# Redesigning a nanobody against a BrnT family toxin

The target is a bacterial BrnT family toxin.

Target sequence: MVYKGRQITFEEACSTFFDDYAVTIEDIGHYDEQRLLTTGMSKDFRLLTVVWVESNDTFRLITAFEPTKDQQRRYEYAKRNS

Starting nanobody, numbered sequentially along its chain: QVKLEESGGGLVQAGRSLRLSCAASEHISSLGLIGWFRQAPGKERESVAVIINKLGLSSYADSVKGRFTISRDNAKKTLYLQMNSLKPEDTAVYYCAAWSRSNGYGFSWGQGTQVTVSS

Predicted structure:
Amino acid sequence: MVYKGRQITFEEACSTFFDDYAVTIEDIGHYDEQRLLTTGMSKDFRLLTVVWVESNDTFRLITAFEPTKDQQRRYEYAKRNS
Amino acid sequence: QVKLEESGGGLVQAGRSLRLSCAASEHISSLGLIGWFRQAPGKERESVAVIINKLGLSSYADSVKGRFTISRDNAKKTLYLQMNSLKPEDTAVYYCAAWSRSNGYGFSWGQGTQVTVSS
Repeated sequence: MVYKGRQITFEEACSTFFDDYAVTIEDIGHYDEQRLLTTGMSKDFRLLTVVWVESNDTFRLITAFEPTKDQQRRYEYAKRNS
Repeated sequence: QVKLEESGGGLVQAGRSLRLSCAASEHISSLGLIGWFRQAPGKERESVAVIINKLGLSSYADSVKGRFTISRDNAKKTLYLQMNSLKPEDTAVYYCAAWSRSNGYGFSWGQGTQVTVSS
């Protein structure tokens, strides 16, 4: 599976969850499902934002992309203050 | 680097079941991501089912949801894929693969096991 932009694979998107500095926030106001945004460093050494949802002990990746400036700043701030 | 070896593939009639096993050189719970991938001839490799140990969650491809179940046995260092209600479209080489931060920059892959589903 390939997500938007820079040919992001499912595997690379999932690798962001293993960045100790990854920042996860809730995407508020959306749907009957709880969407989450995780910004973290991938196994290929690029920062990614991953949109995902958790359901019934499973998860589903919705999309992944290069972070917005605000998402990148949030990540760097959290990393500096960890 | 973790070593992975798949087994349990074969020729099976549509509608039947098959269970794949993947023997790992490490405990499954010490790996970051581990799962099953497949590649049919002339097609790109796709994810089938994965476990992200840090999250304690599993993910399934839409095409196998409800039919396939991923599971693990940490004591036996073994990952399983239970494949029910098999369809000819499930025919592929199935690979076990794992990744963790300590493994460097890539996935560790098994050699693959062929699953062929006849109509």

Every structure and every change in binding described here is a computed prediction, not a measurement.

## L33->M and S58->D

The nanobody's L33 rests against target C14 and F18, while its S58 makes backbone-to-backbone hydrogen bonds with target D57 and F59. What happens with L33->M and S58->D?

The pair is predicted to destabilize the complex severely, leaving no reliable binding pose. An aspartate near target D57 may be repelled, though the methionine could also be responsible. The starting design remains the parent, the one on which new substitutions are made.

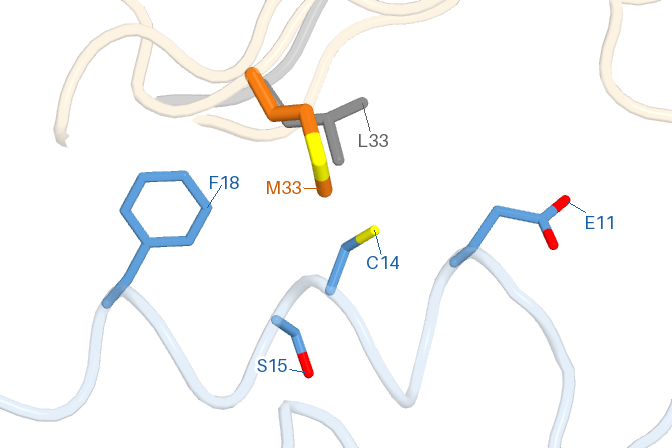
L33->M is laid onto the parent's pose, with the old side chain gray, the new one orange, and target residues including C14 and F18 blue. These views use one predicted model apiece and draw its polar contacts as dashes; the text follows the consensus of the predictions, so the two can differ.

## L55->R and S59->N

Binder L55 touches target F17 and W52, and binder S59 both contacts target F59 and hydrogen-bonds to its backbone. How do L55->R and S59->N fare?

They are predicted to destabilize the complex and are dropped. The pose is uncertain, but a charged arginine may be a poor replacement for leucine against those aromatic rings.

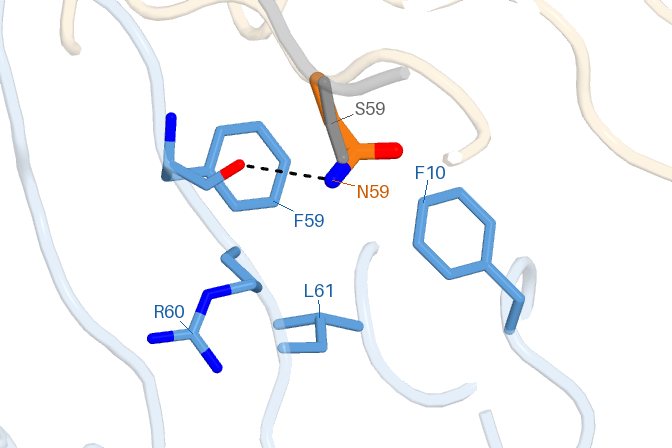
S59->N is shown with target F10, F59, R60 and L61.

## L55->Y and L57->P

Near binder L55 and its aromatic partners, binder L57 lies against target E54, D57, T58 and F59. What do L55->Y and L57->P do here?

A large destabilization is predicted, with no dependable pose, so the parent stays. Proline restricts the backbone and could distort the neighboring stretch of CDR2 that pairs with the target's backbone.

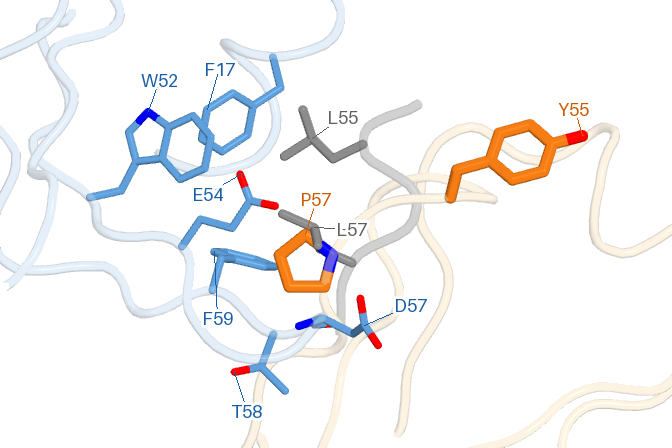
L55->Y and L57->P are laid onto the parent's pose beside target F17, W52, E54 and F59.

## S58->T and F107->L

Binder S58 pairs with the target backbone, and F107 in CDR3 contacts target E11 and K43. What follows from S58->T and F107->L?

Though chemically modest, they are predicted to destabilize the complex greatly, and neither is kept. No trustworthy pose emerges to show whether threonine's branch or the missing ring matters more.

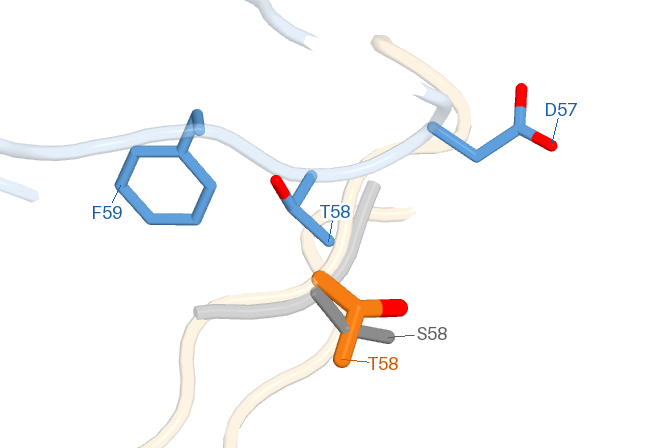
S58->T is shown with target D57, T58 and F59.

## I52->N and Y105->R

I52 in CDR2 sits among target C14, F17, F18 and F59, while Y105 in CDR3 leans on target F45. How does the complex respond to I52->N and Y105->R?

This design is predicted to stabilize the complex and becomes the parent. Binder N52 keeps only target F18 and F59, and binder R105 retains target F45 while adding a backbone hydrogen bond with target K43. Binder L55 now reaches target F59, though binder K54 loses its bond to the backbone of target F17. The new bond may outweigh these losses, but neither substitution can be credited alone.

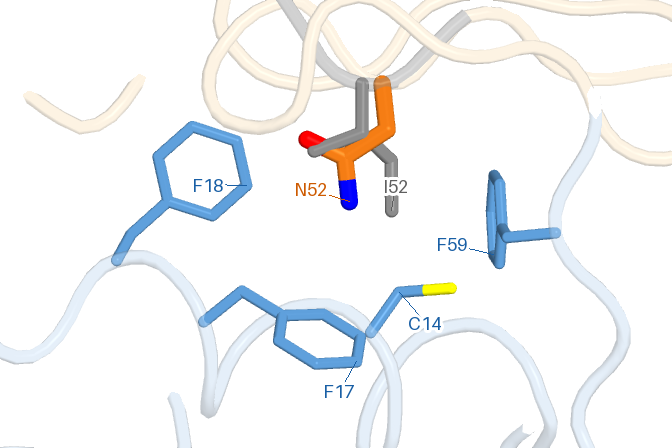
I52->N is shown with target C14, F17, F18 and F59.

## L33->V and R101->H

Binder L33 touches target C14 and F18. Binder R101 also touches that F18, bonds to its backbone and forms a salt bridge with target D20. What comes of L33->V and R101->H?

The prediction is a strongly destabilized complex without a settled pose, and the parent is unchanged. Both side chains are shorter and histidine is mostly neutral, so they may sacrifice both packing and the salt bridge.

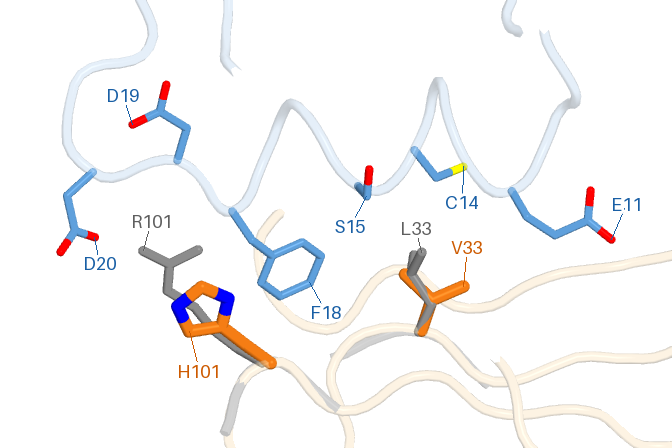
L33->V and R101->H are shown with target C14, F18 and D20.

## N52->I and S58->V

Binder N52 contacts target F18 and F59, close to the backbone pairing of binder S58. What if N52->I restores the original residue alongside S58->V?

Together they are predicted to destabilize the complex sharply and are discarded. The nanobody cannot be placed with confidence. Since the starting design has a defined interface with I52, valine is the likelier cause of that uncertainty.

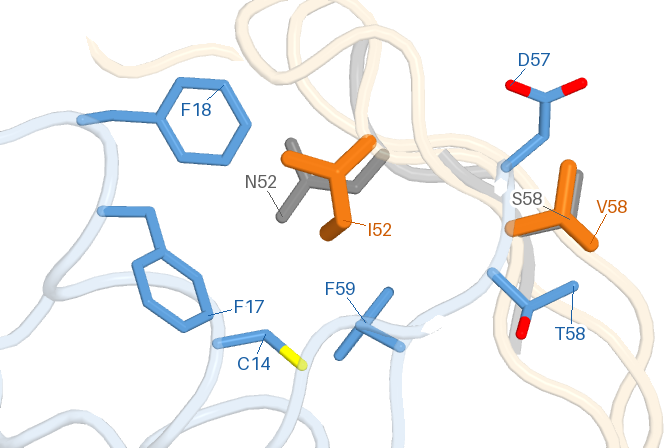
N52->I and S58->V are shown with target F17, F18, D57 and F59.

## L33->H and S58->T

Binder L33 covers target C14 and F18, and binder S58 bonds to target D57 and F59. Where do L33->H and S58->T lead?

They lead to a large predicted destabilization and no reliable pose, so the parent stands. A polar histidine may suit this greasy patch poorly, although S58->T also appears in an earlier unfavorable pair.

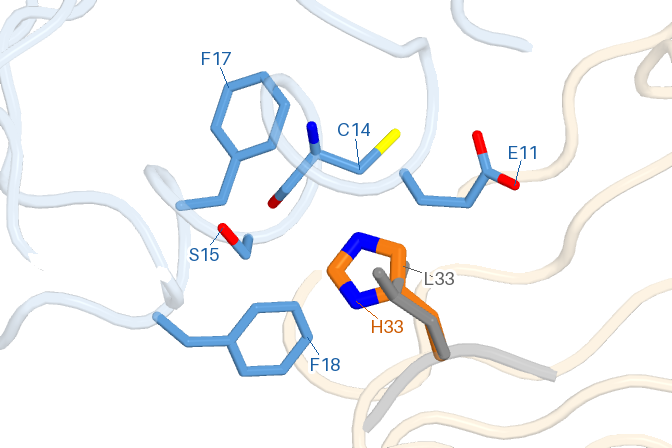
L33->H is laid onto the parent's pose near target C14, F17 and F18.

## S58->E and R105->K

Binder S58 pairs with target D57 and F59, while binder R105 engages target K43 and F45. What is the effect of S58->E and R105->K?

The pair is predicted to destabilize the complex and is set aside. Binder E58 keeps the bond to target F59 but loses the one to D57, perhaps through charge repulsion. Binder K105 makes no lasting contact, suggesting that positive charge alone does not replace arginine.

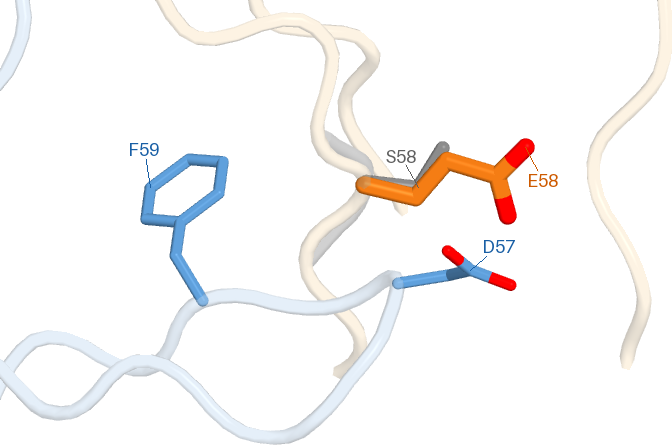
S58->E is shown with target D57 and F59.

## K54->R and R105->Y

K54 in CDR2 rests on target F18, and binder R105 meets target K43 and F45. How do K54->R and R105->Y compare?

They are predicted to destabilize the complex, so neither carries forward. Binder R54 keeps target F18, bonds to the backbone of target F17 and forms a salt bridge with target D20, but binder Y105 has no consistent partner. The loss in CDR3 plausibly outweighs the gains in CDR2.

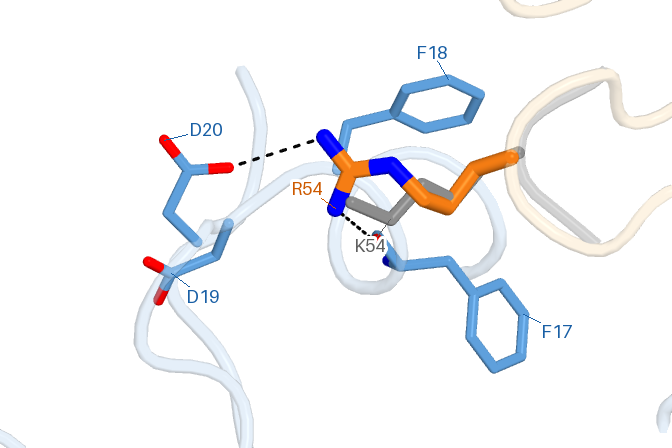
K54->R is shown with target F17, F18, D19 and D20.

## S58->G and R101->Y

Binder S58 bonds to target D57 and F59, and binder R101 holds target F18 and D20. What happens with S58->G and R101->Y?

Strong destabilization is predicted, and the parent is retained. Binder G58 loses the bond to target D57, possibly because glycine loosens the backbone. Binder Y101 still touches target F18 but gives up the hydrogen bond and salt bridge, which probably adds to the cost.

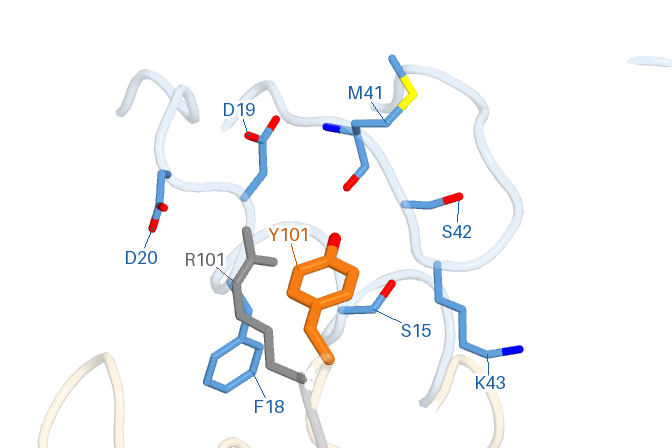
R101->Y is shown with target residues including F18, D19 and D20.

## L57->K and G106->N

Binder L57 lies along target E54, D57, T58 and F59, whereas G106 in CDR3 has no regular contact. What do L57->K and G106->N change?

They are predicted to stabilize the complex, and both enter the parent. Binder K57 keeps leucine's contacts and adds hydrogen bonds to the backbone of target S55 and N56. Lysine likely suits this acidic loop because its carbon chain packs while its amine reaches backbone carbonyls. Binder N106 has no persistent contact here, though an indirect contribution is possible.

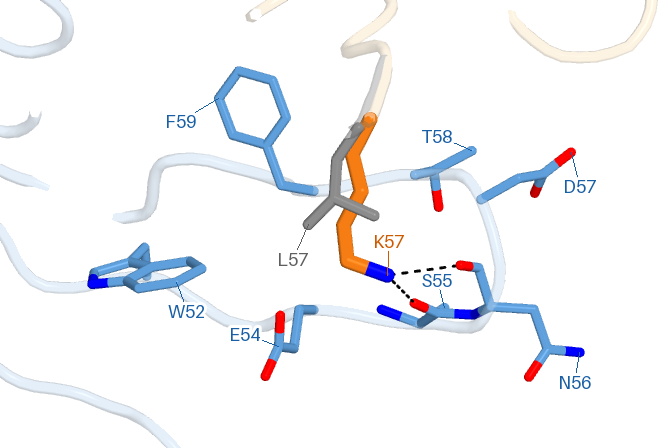
L57->K is shown with target E54, S55, N56 and D57.

## N52->I and R105->Y

Binder N52 touches target F18 and F59. Binder R105 contacts target K43 and F45 and now forms a salt bridge with target D44, despite lying near target R6. What does reverting both, with N52->I and R105->Y, do?

The reversal is predicted to destabilize the complex greatly and is rejected. Binder I52 regains target C14 and F17, but binder Y105 only rests on target K43, and binder S59 loses contact with target F10. Extra hydrophobic packing apparently cannot make up for arginine's polar interactions.

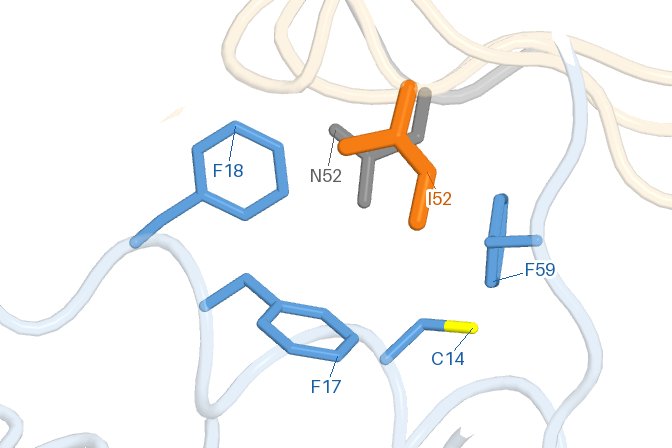
N52->I is shown with target C14, F17, F18 and F59.

## G32->L and W99->M

G32 in CDR1 only grazes target F18, while W99 in CDR3 lies against target S15, F18 and K43. How do G32->L and W99->M fare?

The complex is predicted to be stabilized, making this the new parent. Binder L32 packs against target F18, and binder M99 against target C14, S15 and F18. Binder F37 gains target F10, and binder V50 gains target F59. Binder R105 trades its bonds with target K43 and D44 for one to the backbone of target S15, and binder S59 loses target F10. Leucine and the flexible methionine may together fit the target helix more closely.

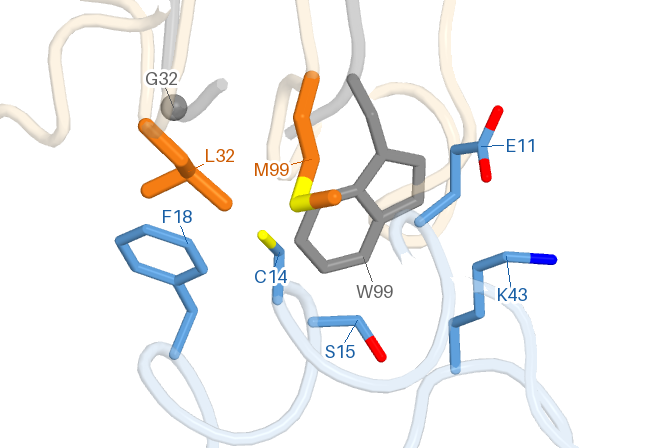
G32->L and W99->M are shown with target C14, S15, F18 and K43.

## L55->F and S58->L

Binder L55 nestles among target F17, W52 and F59, while binder S58 maintains its backbone pairing. What results from L55->F and S58->L?

These are predicted to destabilize the complex and are not kept. Binder F55 loses target F59, perhaps because its ring fits less well. Yet binder L58 preserves the pairing, and CDR3 gains contacts with target E11 and K43, so the contacts explain the result only partly.

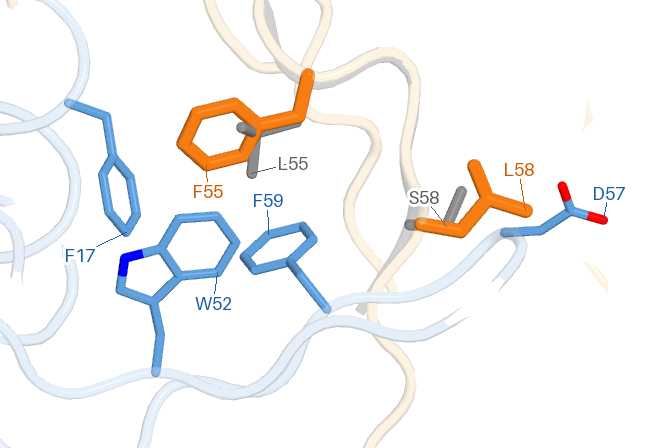
L55->F and S58->L are shown with target F17, W52, D57 and F59.

## L32->I and R101->V

Binder L32 presses on target F18, and binder R101 bonds to that residue's backbone. What about L32->I and R101->V?

A severe destabilization is predicted, with no credible pose, and the parent stays. Valine's side chain cannot hydrogen-bond, a likely cost, although isoleucine's different branching could contribute.

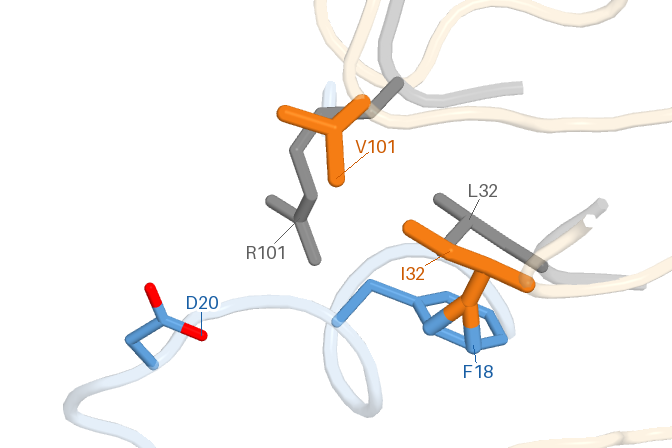
L32->I and R101->V are shown with target F18 and D20.

## K54->R and K57->S

In this parent, binder K54 touches target F18 and bonds to the backbone of target F17, while binder K57 spans target E54 through T58. What do K54->R and K57->S bring?

They are predicted to destabilize the complex strongly, so both lysines remain. Binder R54 keeps only target F18, and binder S57 only target D57 and T58. Both positions lose their hydrogen bonds, with serine probably too short to reach target S55 and N56.

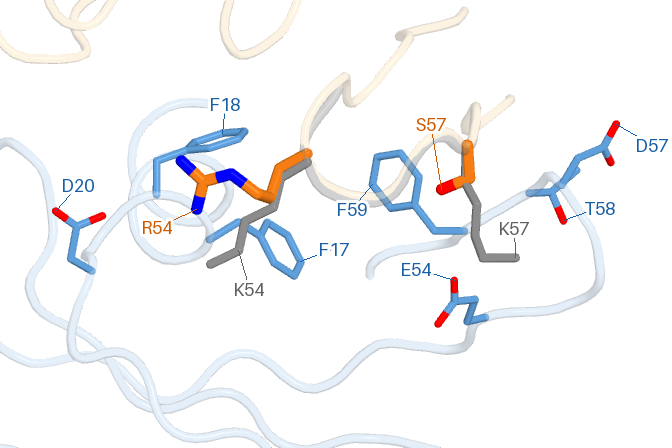
K54->R and K57->S are shown with target F17, F18, E54 and D57.

## M99->L and R105->Y

Binder M99 contacts target C14, S15 and F18. Binder R105 now bonds to the backbone of target S15, M41 and S42 and lies against target F18 and K43. How do M99->L and R105->Y affect this?

The complex is predicted to be greatly destabilized, its pose unresolved, and the pair is dropped. Tyrosine is unlikely to reproduce arginine's spread of hydrogen bonds.

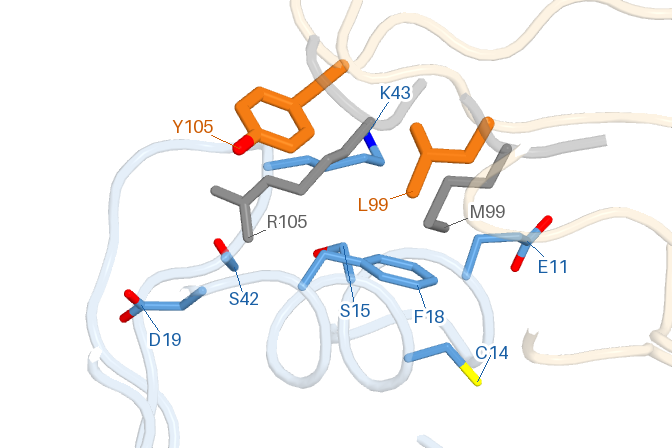
M99->L and R105->Y are shown with target C14, S15, F18 and S42.

## S58->T and M99->L

Binder S58 pairs with target D57 and F59, and binder M99 covers target C14, S15 and F18. What happens when S58->T accompanies M99->L?

This design is predicted to destabilize the complex heavily and is not adopted. Binder T58 keeps its backbone bonds, but binder L99 touches only target F18. Binder V50 loses target F59 and binder N52 loses target F18, while binder K65 moves away from the like-charged target R60. Branched leucine may follow the helix less well than methionine, though threonine could share the blame.

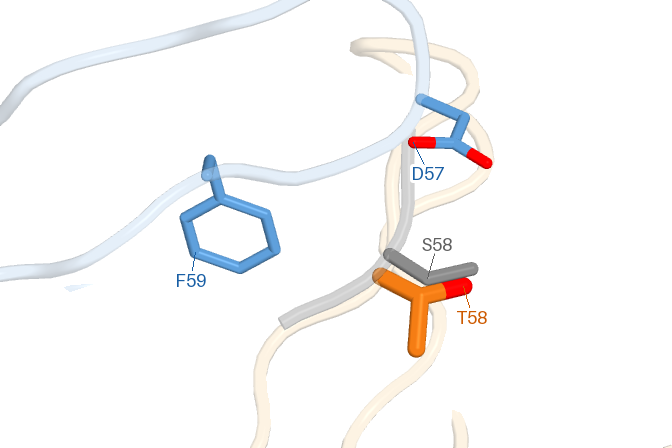
S58->T is shown with target D57 and F59.

## What this target wants from a binder

The best design carries G32->L, I52->N, L57->K, W99->M, Y105->R and G106->N. Relative to the start, it is predicted to stabilize the complex greatly, and its interface is modelled with confidence.

Final sequence: QVKLEESGGGLVQAGRSLRLSCAASEHISSLLLIGWFRQAPGKERESVAVINNKLGKSSYADSVKGRFTISRDNAKKTLYLQMNSLKPEDTAVYYCAAMSRSNGRNFSWGQGTQVTVSS

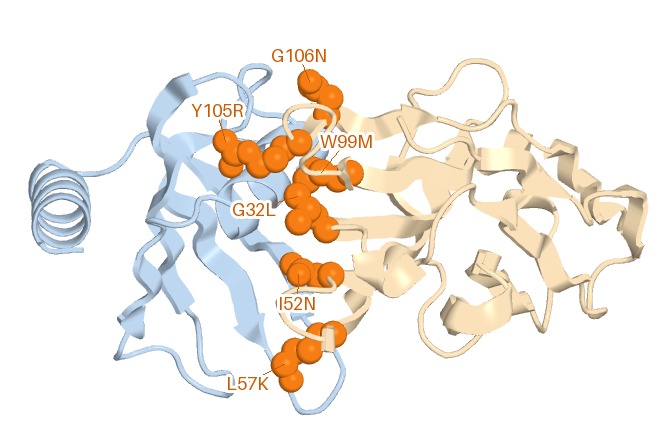
The final complex has the target in pale blue, the binder in pale orange and the substituted side chains as orange spheres.

The predictions favor aliphatic side chains around target C14 and F18, supplied by binder L32, L33 and M99, with binder L55 against target F17, W52 and F59. Binder F37, S47 and V50 cover target F10, and binder F107 meets target E11. More hydrophobic contact is not always preferred: binder N52 with R105 is favored over the original isoleucine and tyrosine.

Around that core, they favor long, positively charged side chains that bond to the target's backbone. Binder K54 reaches target F17, binder K57 reaches target S55 and N56, binder R101 reaches target F18, and binder R105 reaches target S15, M41 and S42. They also favor keeping binder S58, whose backbone pairs with target D57 and F59.

Because substitutions come in pairs, each position's role is an inference. Still, the predictions argue against replacing binder L33, L55, S58, R101 or R105, against proline or serine at binder position 57, and against leucine at binder position 99.